# Designing a helical minibinder against an Enterococcus DUF5348 protein

The target, a DUF5348 domain-containing protein from Enterococcus, presents a chemically mixed site of strands, loops and a flanking helix. Acidic and basic side chains lie among aromatic rings and exposed backbone, so a binder has to accommodate charge, hydrogen bonding and shape on the same surface.

Target sequence: MKNVNEVFQLSKDLSIEIKKAFGNLGFKDDNDFQNIDTSTLSSDEMLSYDELRKAFSNLESFNHILEYLTSPIEFEGTIPESGNGRFVLNNGFEFTSGNRIEALIYNDFLDQMSWVKTSVESNENGYYLVGYRHISLEGLKVRLRK

Starting binder, 73 residues: GEPTADELNDEIDEVEAELREAKARGDARAVFERRLAEFTAQLERYRRSGNERLYRNFEVFFDNFLQLGKKYV

A model of the two together, with the target as the first chain:
């Protein structure tokens, strides 16, 4: 039986190897291999090439998720009510629109609190969490990764 | 153009209403799967666009949409 931490450690090891492959093959944000000679592909190689580009795009997404999860929690705190509508943690850190955060929110299906990834945005009524516009910010437990 | 965060929050409410009606008709899975394909494609387009704020906001919308699938399908 594996636990989540073992999956996480395995994933970090895989990410290291994937990054090495990206470097060797020249796979970059253009979703293409820069170090592969494509001048004379057979019909079979053309299929393989196209499918492998898709596979490596998925590996790029894997790496981005791992980078997010390995970013340390820099701040964790509870949002007190601000008299001026400012989104400020108890340690003095102030959020503004566009900030990425995680919030501890009740999940109806799991019948438990869970961390969710969200963003701070604002409208005429003040700050809110994208996807959780109806959740009151006062007293909400939140955290920020570096 | 590109949706604002408020528009995405409005859209999730509209999609929930759509799925609620589809459940009442008995076709929630078909409607969910169609919207899943649409939103998956849109998420990838936003990821490629380089607009990180839009992508992050849409990613939250997408996660909420997946939760609606658990609720109605």
């Amino acid at each position: 039986m594996k636990n989540v931490n073992e999956v996480f450690q395995l994933s970090k090891d895989l990410s290291i190897e994937i990054k090495k492959a990206f470097g060797n093959l020249g796979f970059k944000d253009d979703n293409d291999f820069q170090n592969i000679d494509t001048s004379t592909l057979s019909s079979d190689e053309m299929l393989s090439y196209d499918e492998l580009r898709k596979a490596f795009s998925n590996l790029e997404s894997f790496n981005h998720i791992l980078e997010y999860l390995t970013s340390p929690i820099e701040f964790e705190g509870t949002i007190p009510e601000s008299g001026n509508g400012r989104f400020v943690l108890n340690n003095g850190f102030e959020f503004t629109s566009g900030n990425r955060i995680e919030a501890l929110i009740y999940n109806d299906f799991l019948d438990q609190m869970s961390w969710v990834k969200t963003s701070v945005e604002s409208n005429e009524n003040g700050y809110y969490l994208v996807g959780y516009r109806h959740i009151s910010l006062e007293g909400l437990k939140v955290r920020l990764r570096k | 153009g590109e949706p604002t965060a408020d528009e995405l929050n409005d859209e999730i409410d509209e999609v929930e209403a759509e799925l609620r009606e589809a459940k009442a008709r008995g076709d929630a899975r078909a409607v969910f799967e169609r919207r899943l394909a649409e939103f998956t494609a849109q998420l990838e387009r936003y990821r490629r666009s380089g607009n990180e704020r839009l992508y992050r906001n849409f990613e939250v919308f997408f996660d909420n949409f997946l939760q609606l699938g658990k609720k109605y399908v």

All structures and effects described here come from computation on modelled interfaces, and none from experiment. Each design is made from the best one so far, called the working design, and is compared with it.

## Helices 1 and 3 around the target's Glu121 and Arg133

The first design carries A5F. The binder's Ala5, in helix 1, rests against the target's Glu121 and Tyr128. The design is predicted to bind worse. Phe5 keeps only the Glu121 contact, and the binder's Arg48 and Asn64 each lose a hydrogen bond, suggesting that the ring fits poorly and shifts the binder.

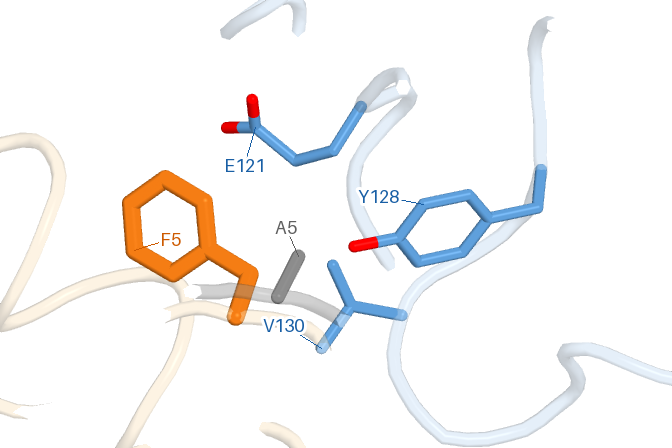
A5F near the target's Glu121, Tyr128 and Val130, with the old side chain in gray, the new one in orange and target residues in blue. Each close-up shows one of several predicted models, with close polar atoms joined by dashes; the description keeps to bonds found in a majority of the models.

D10W+R53Y replaces two charged binder residues with aromatics. Asp10 in helix 1 forms a salt bridge with the target's Arg133, while Arg53 in helix 3 pairs with the target's Glu121 and lies against Ser97 and Gly98. The combination is computed to be strongly unfavorable, and the binder can no longer be placed reliably. Losing both ion pairs is a plausible cause, though this design cannot apportion the blame.

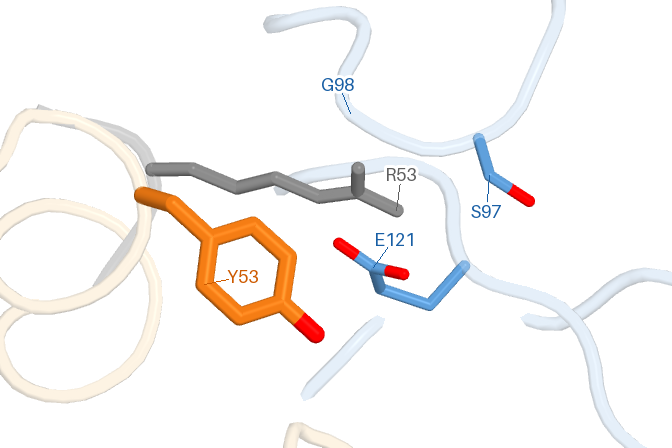
R53Y laid onto the earlier design's pose, with the target's Ser97, Gly98 and Glu121.

N57F alters a helix 3 residue that hydrogen bonds to the target's Ser119 and Glu121 and touches Val130. This design falls far behind in the prediction, with no dependable binding pose. A phenyl ring cannot replace the amide's hydrogen bonds and probably crowds these strand residues.

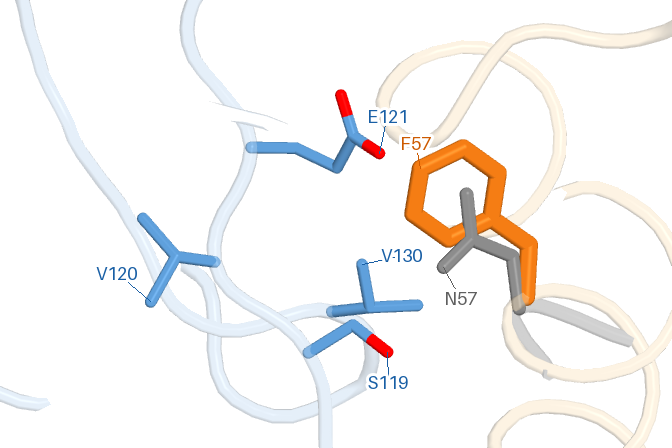
N57F laid onto the earlier design's pose, with the target's Ser119, Val120, Glu121 and Val130.

D6N removes a charge from helix 1 while preserving shape. Asp6 packs against and hydrogen bonds to the target's Asn123 and Tyr128, makes a backbone hydrogen bond with Tyr128, and forms a salt bridge with Arg133. The edit is predicted to be deleterious. Asn6 keeps the backbone bond and hydrogen bonds to Arg133, but the other contacts disappear. The network appears to need a carboxylate, which is charged and accepts hydrogen bonds at both oxygens.

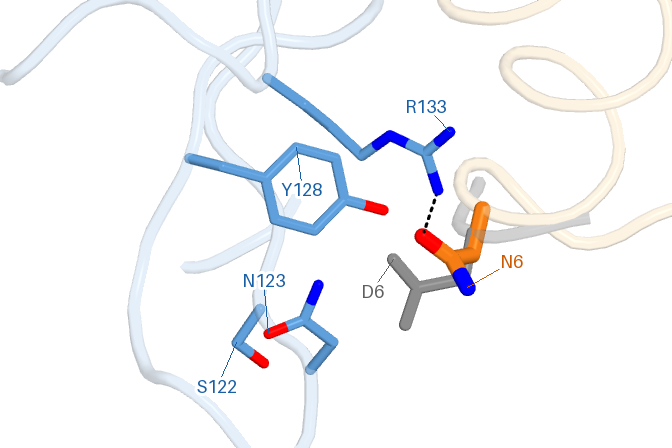
D6N with the target's Ser122, Asn123, Tyr128 and Arg133.

Farther along helix 1, D13V replaces an aspartate that only grazes the target's Arg133. The edit is predicted to be neutral. Val13 makes no lasting contact, and there was probably little to lose. The starting binder remains the working design.

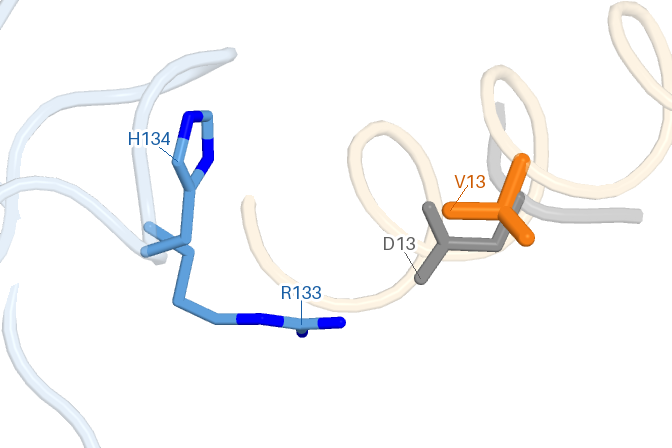
D13V with the target's Arg133 and His134.

N9D+R56H edits both helices. The binder's Asn9 hydrogen bonds to the backbone of the target's Gly131 and lies against Arg133. The binder's Arg56 hydrogen bonds to the backbone of the target's Gly98 and presses against Arg100, bringing two positive charges together. The pair is predicted to bind better and becomes the working design.

Asp9 keeps the contacts of Asn9, His56 packs against and hydrogen bonds to the target's Arg100, and the binder's Ala5 now reaches the target's Val130. Relief of repulsion at Arg100 and extra negative charge near Arg133 could each help, but neither edit is tested alone.

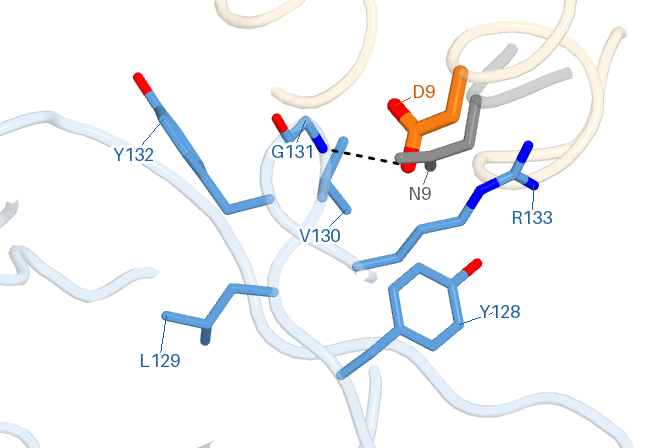
N9D beside the target's Tyr128, Leu129, Val130, Gly131, Tyr132 and Arg133.

## The margins of helices 1 and 3

D13Q puts a neutral amide in place of the binder's Asp13, which still only brushes the target's Arg133. The design comes out about level in the prediction and is not kept. Gln13 makes the same marginal contact, consistent with a position that contributes little here.

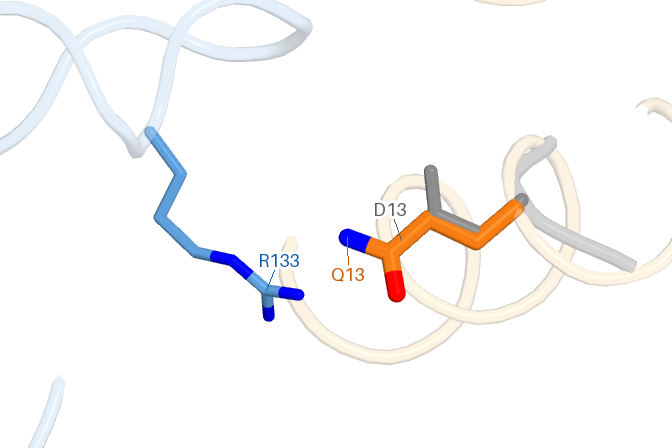
D13Q with the target's Arg133.

A5F is now applied to the working design, where Ala5 touches the target's Glu121 and Val130. It is computed to be unfavorable. Phe5 again contacts only Glu121, and the contacts gained by the binder's Asp9 and Asn57 do not compensate. In both backgrounds the larger side chain reaches fewer target residues, which suggests that the space suits a small one.

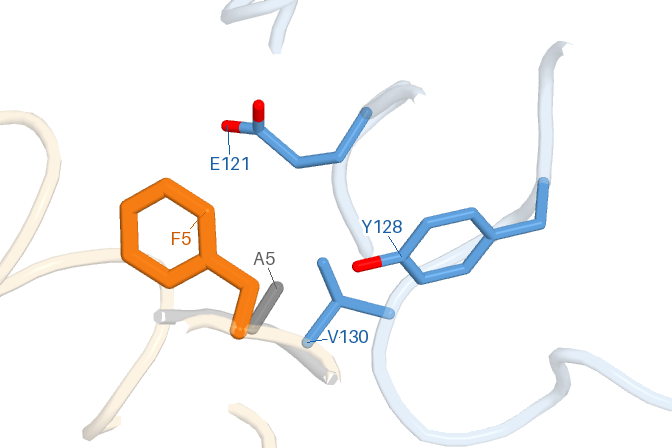
A5F in the working design, with the target's Glu121, Tyr128 and Val130.

Q67E+K70R changes the far end of helix 3. The binder's Gln67 skims the target's Asn107 and Phe109, and its Lys70 rests on Phe109. Predicted binding is essentially unchanged, and the edits are set aside. Both new residues repeat the old contacts, probably because arginine, like lysine, can lay a long side chain against the ring, while position 67 is scarcely engaged.

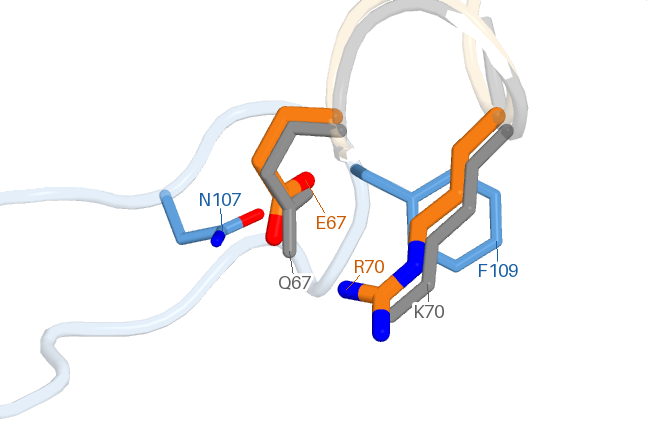
Q67E+K70R with the target's Asn107 and Phe109.

## The polar center of the interface

R53H shortens the binder side chain that forms a salt bridge with the target's Glu121 and lies across Ser97 and Gly98. The design is predicted to bind much worse. His53 still touches Gly98 and hydrogen bonds to Glu121, but the ion pair and the Ser97 contact are gone. The binder's Asp6 also loses its hold on the target's Asn123 and its backbone bond with Tyr128. Arginine's reach and charge seem to help seat the whole binder, which would also fit the result with tyrosine here.

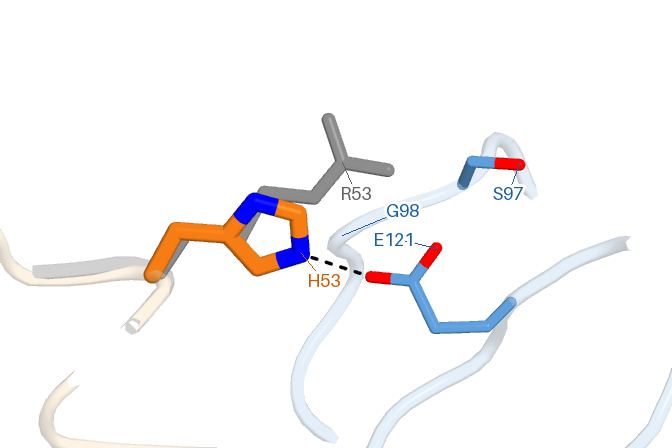
R53H with the target's Ser97, Gly98 and Glu121.

D6Q+N57Q lengthens two binder side chains and neutralizes one. Asp6 engages the target's Asn123, Tyr128 and Arg133, although it sits near the similarly charged Glu124. Asn57 currently hydrogen bonds to the target's Glu121 and touches Val130. The pair is predicted to be severely deleterious, leaving the binding pose uncertain. The edits cannot be separated, but together with D6N and N57F the result suggests that both sites depend on short, precisely placed polar groups.

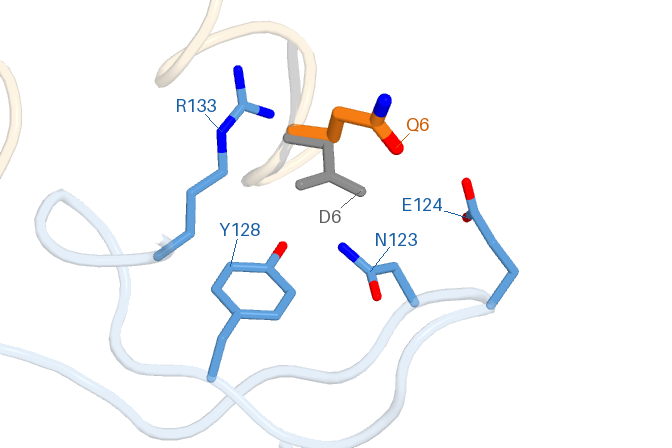
D6Q laid onto the earlier design's pose, with the target's Asn123, Glu124, Tyr128 and Arg133.

A5S+E59K adds a hydroxyl in helix 1 and reverses a charge in helix 3. Ala5 lies against the target's Glu121 and Val130, and Glu59 forms a salt bridge with the target's Lys117. The design comes out far behind in the prediction. Ser5 retains alanine's contacts and adds a hydrogen bond to the target's Tyr128, whereas Lys59 has no stable partner. Replacing attraction to Lys117 with repulsion is the likelier cause, though neither edit is isolated.

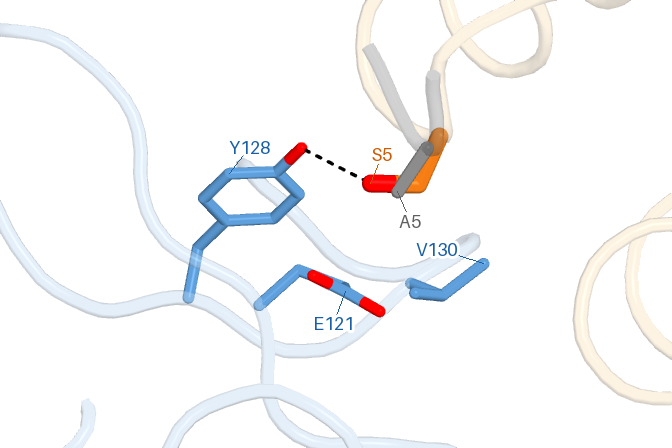
A5S with the target's Glu121, Tyr128 and Val130.

D10Q changes the binder's Asp10, whose sole contact is its salt bridge with the target's Arg133. This edit is computed to be highly unfavorable. Gln10 does not hold any target contact, and the binder's Asp6 lets go of the target's Asn123. The binder's Asp9 picks up a salt bridge with Arg133, but this apparently cannot substitute for the one from position 10. The placement of the charge seems to matter as well as its presence.

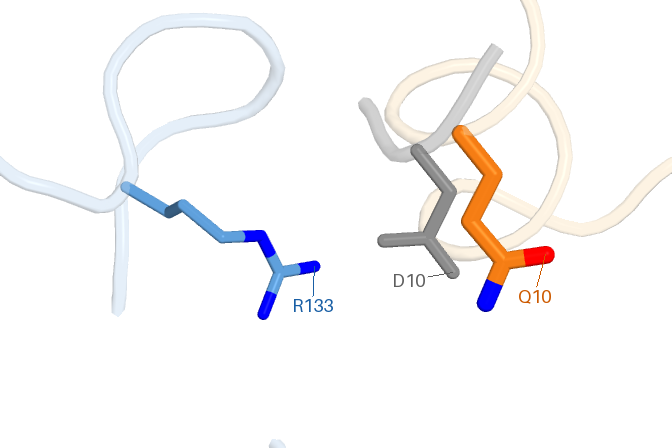
D10Q with the target's Arg133.

## The surface around the target's Arg100

H56W enlarges the helix 3 residue that packs against and hydrogen bonds to the target's Arg100. The edit is predicted to be beneficial and is carried forward. Trp56 spreads across the target's Tyr68, Arg100, Lys117 and Thr118, and hydrogen bonds to the Thr118 backbone. The binder's Arg47, Arg53 and Val60 each give up a contact, while Asn57 regains its bond to the target's Ser119.

The indole probably suits this patch because it offers a broad face to the hydrocarbon portions of these side chains and an NH to the backbone. It also avoids the charge repulsion of the original arginine.

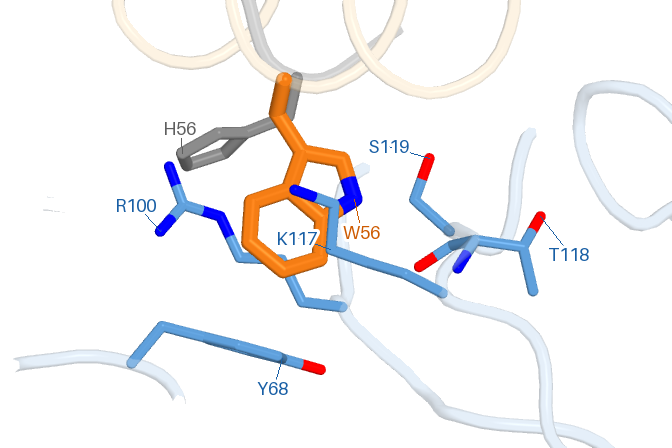
H56W with the target's Tyr68, Arg100, Lys117, Thr118 and Ser119.

## Other positions in helices 2 and 1

A37R places a long basic side chain in helix 2, where Ala37 has no regular contact with the target. The prediction shows no real difference, and the working design stands. Arg37 also finds no partner, presumably because the position is too far from the interface.

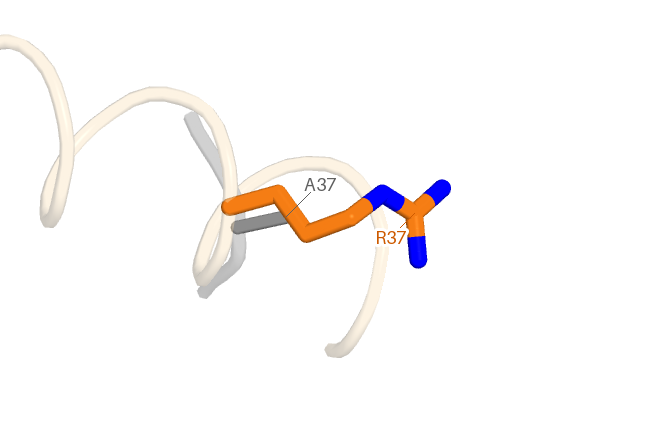
A37R, with no target residue close enough to be drawn.

I12Q puts a polar side chain in helix 1, where Ile12 likewise has no regular target contact. The design comes out ahead in the prediction and becomes the working design. Gln12 lies against the target's Gly131 and hydrogen bonds to its backbone, which isoleucine's side chain cannot do. That bond is a likely source of the gain, although other contacts shift too. Among them, the binder's Lys71 pairs with the target's Asp108 and Val60 returns to the target's Thr118, while Ala5 leaves the target's Val130.

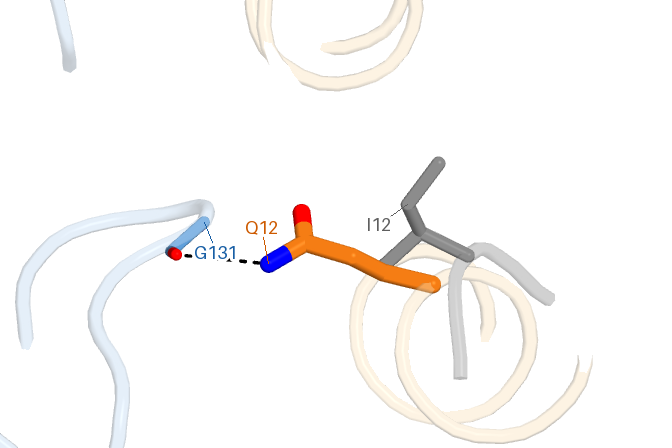
I12Q with the target's Gly131.

## The complete interface

The best design differs from the start by N9D+I12Q+R56W. It is predicted to bind far better than the starting binder, and its interface is modelled with confidence.

Final binder: GEPTADELDDEQDEVEAELREAKARGDARAVFERRLAEFTAQLERYRRSGNERLYWNFEVFFDNFLQLGKKYV

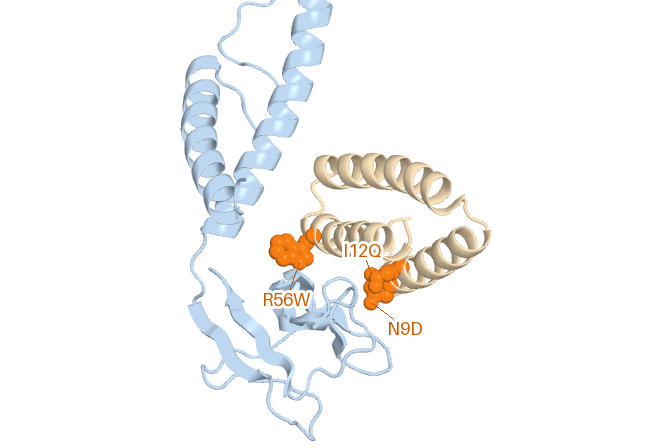
The final complex, with the target in pale blue, the binder in pale orange and the side chains that differ from the start as orange spheres.

## What this target wants from a binder

On helix 1, the predictions favor aspartates at binder positions 6 and 10, paired with the target's Arg133, and a small side chain at position 5. They also favor polar groups for the exposed backbone of the target's Gly131. The binder's Asp9 and Gln12 supply these, together with Asn64 from helix 3. Position 13 tolerates both substitutions tried, although its aspartate pairs with Arg133 in the final model.

On helix 3, the predictions favor Arg53 for the target's Glu121, the compact amide of Asn57 for Ser119 and Glu121, and the broad ring of Trp56 over Tyr68, Arg100, Lys117 and Thr118. An acid at binder position 59 probably belongs opposite the target's Lys117. The binder's Arg47 and Val60 also contact the target but are untested, while the edits at 37, 67 and 70 make little predicted difference.

The predictions argue against neutralizing the binder's Asp6 or Asp10, replacing Arg53, and putting bulky rings at positions 5 or 57. Less certainly, they discourage positive charge facing the target's Arg100 or Lys117. The favored route is to preserve the central polar network and add packing or backbone hydrogen bonds beside it.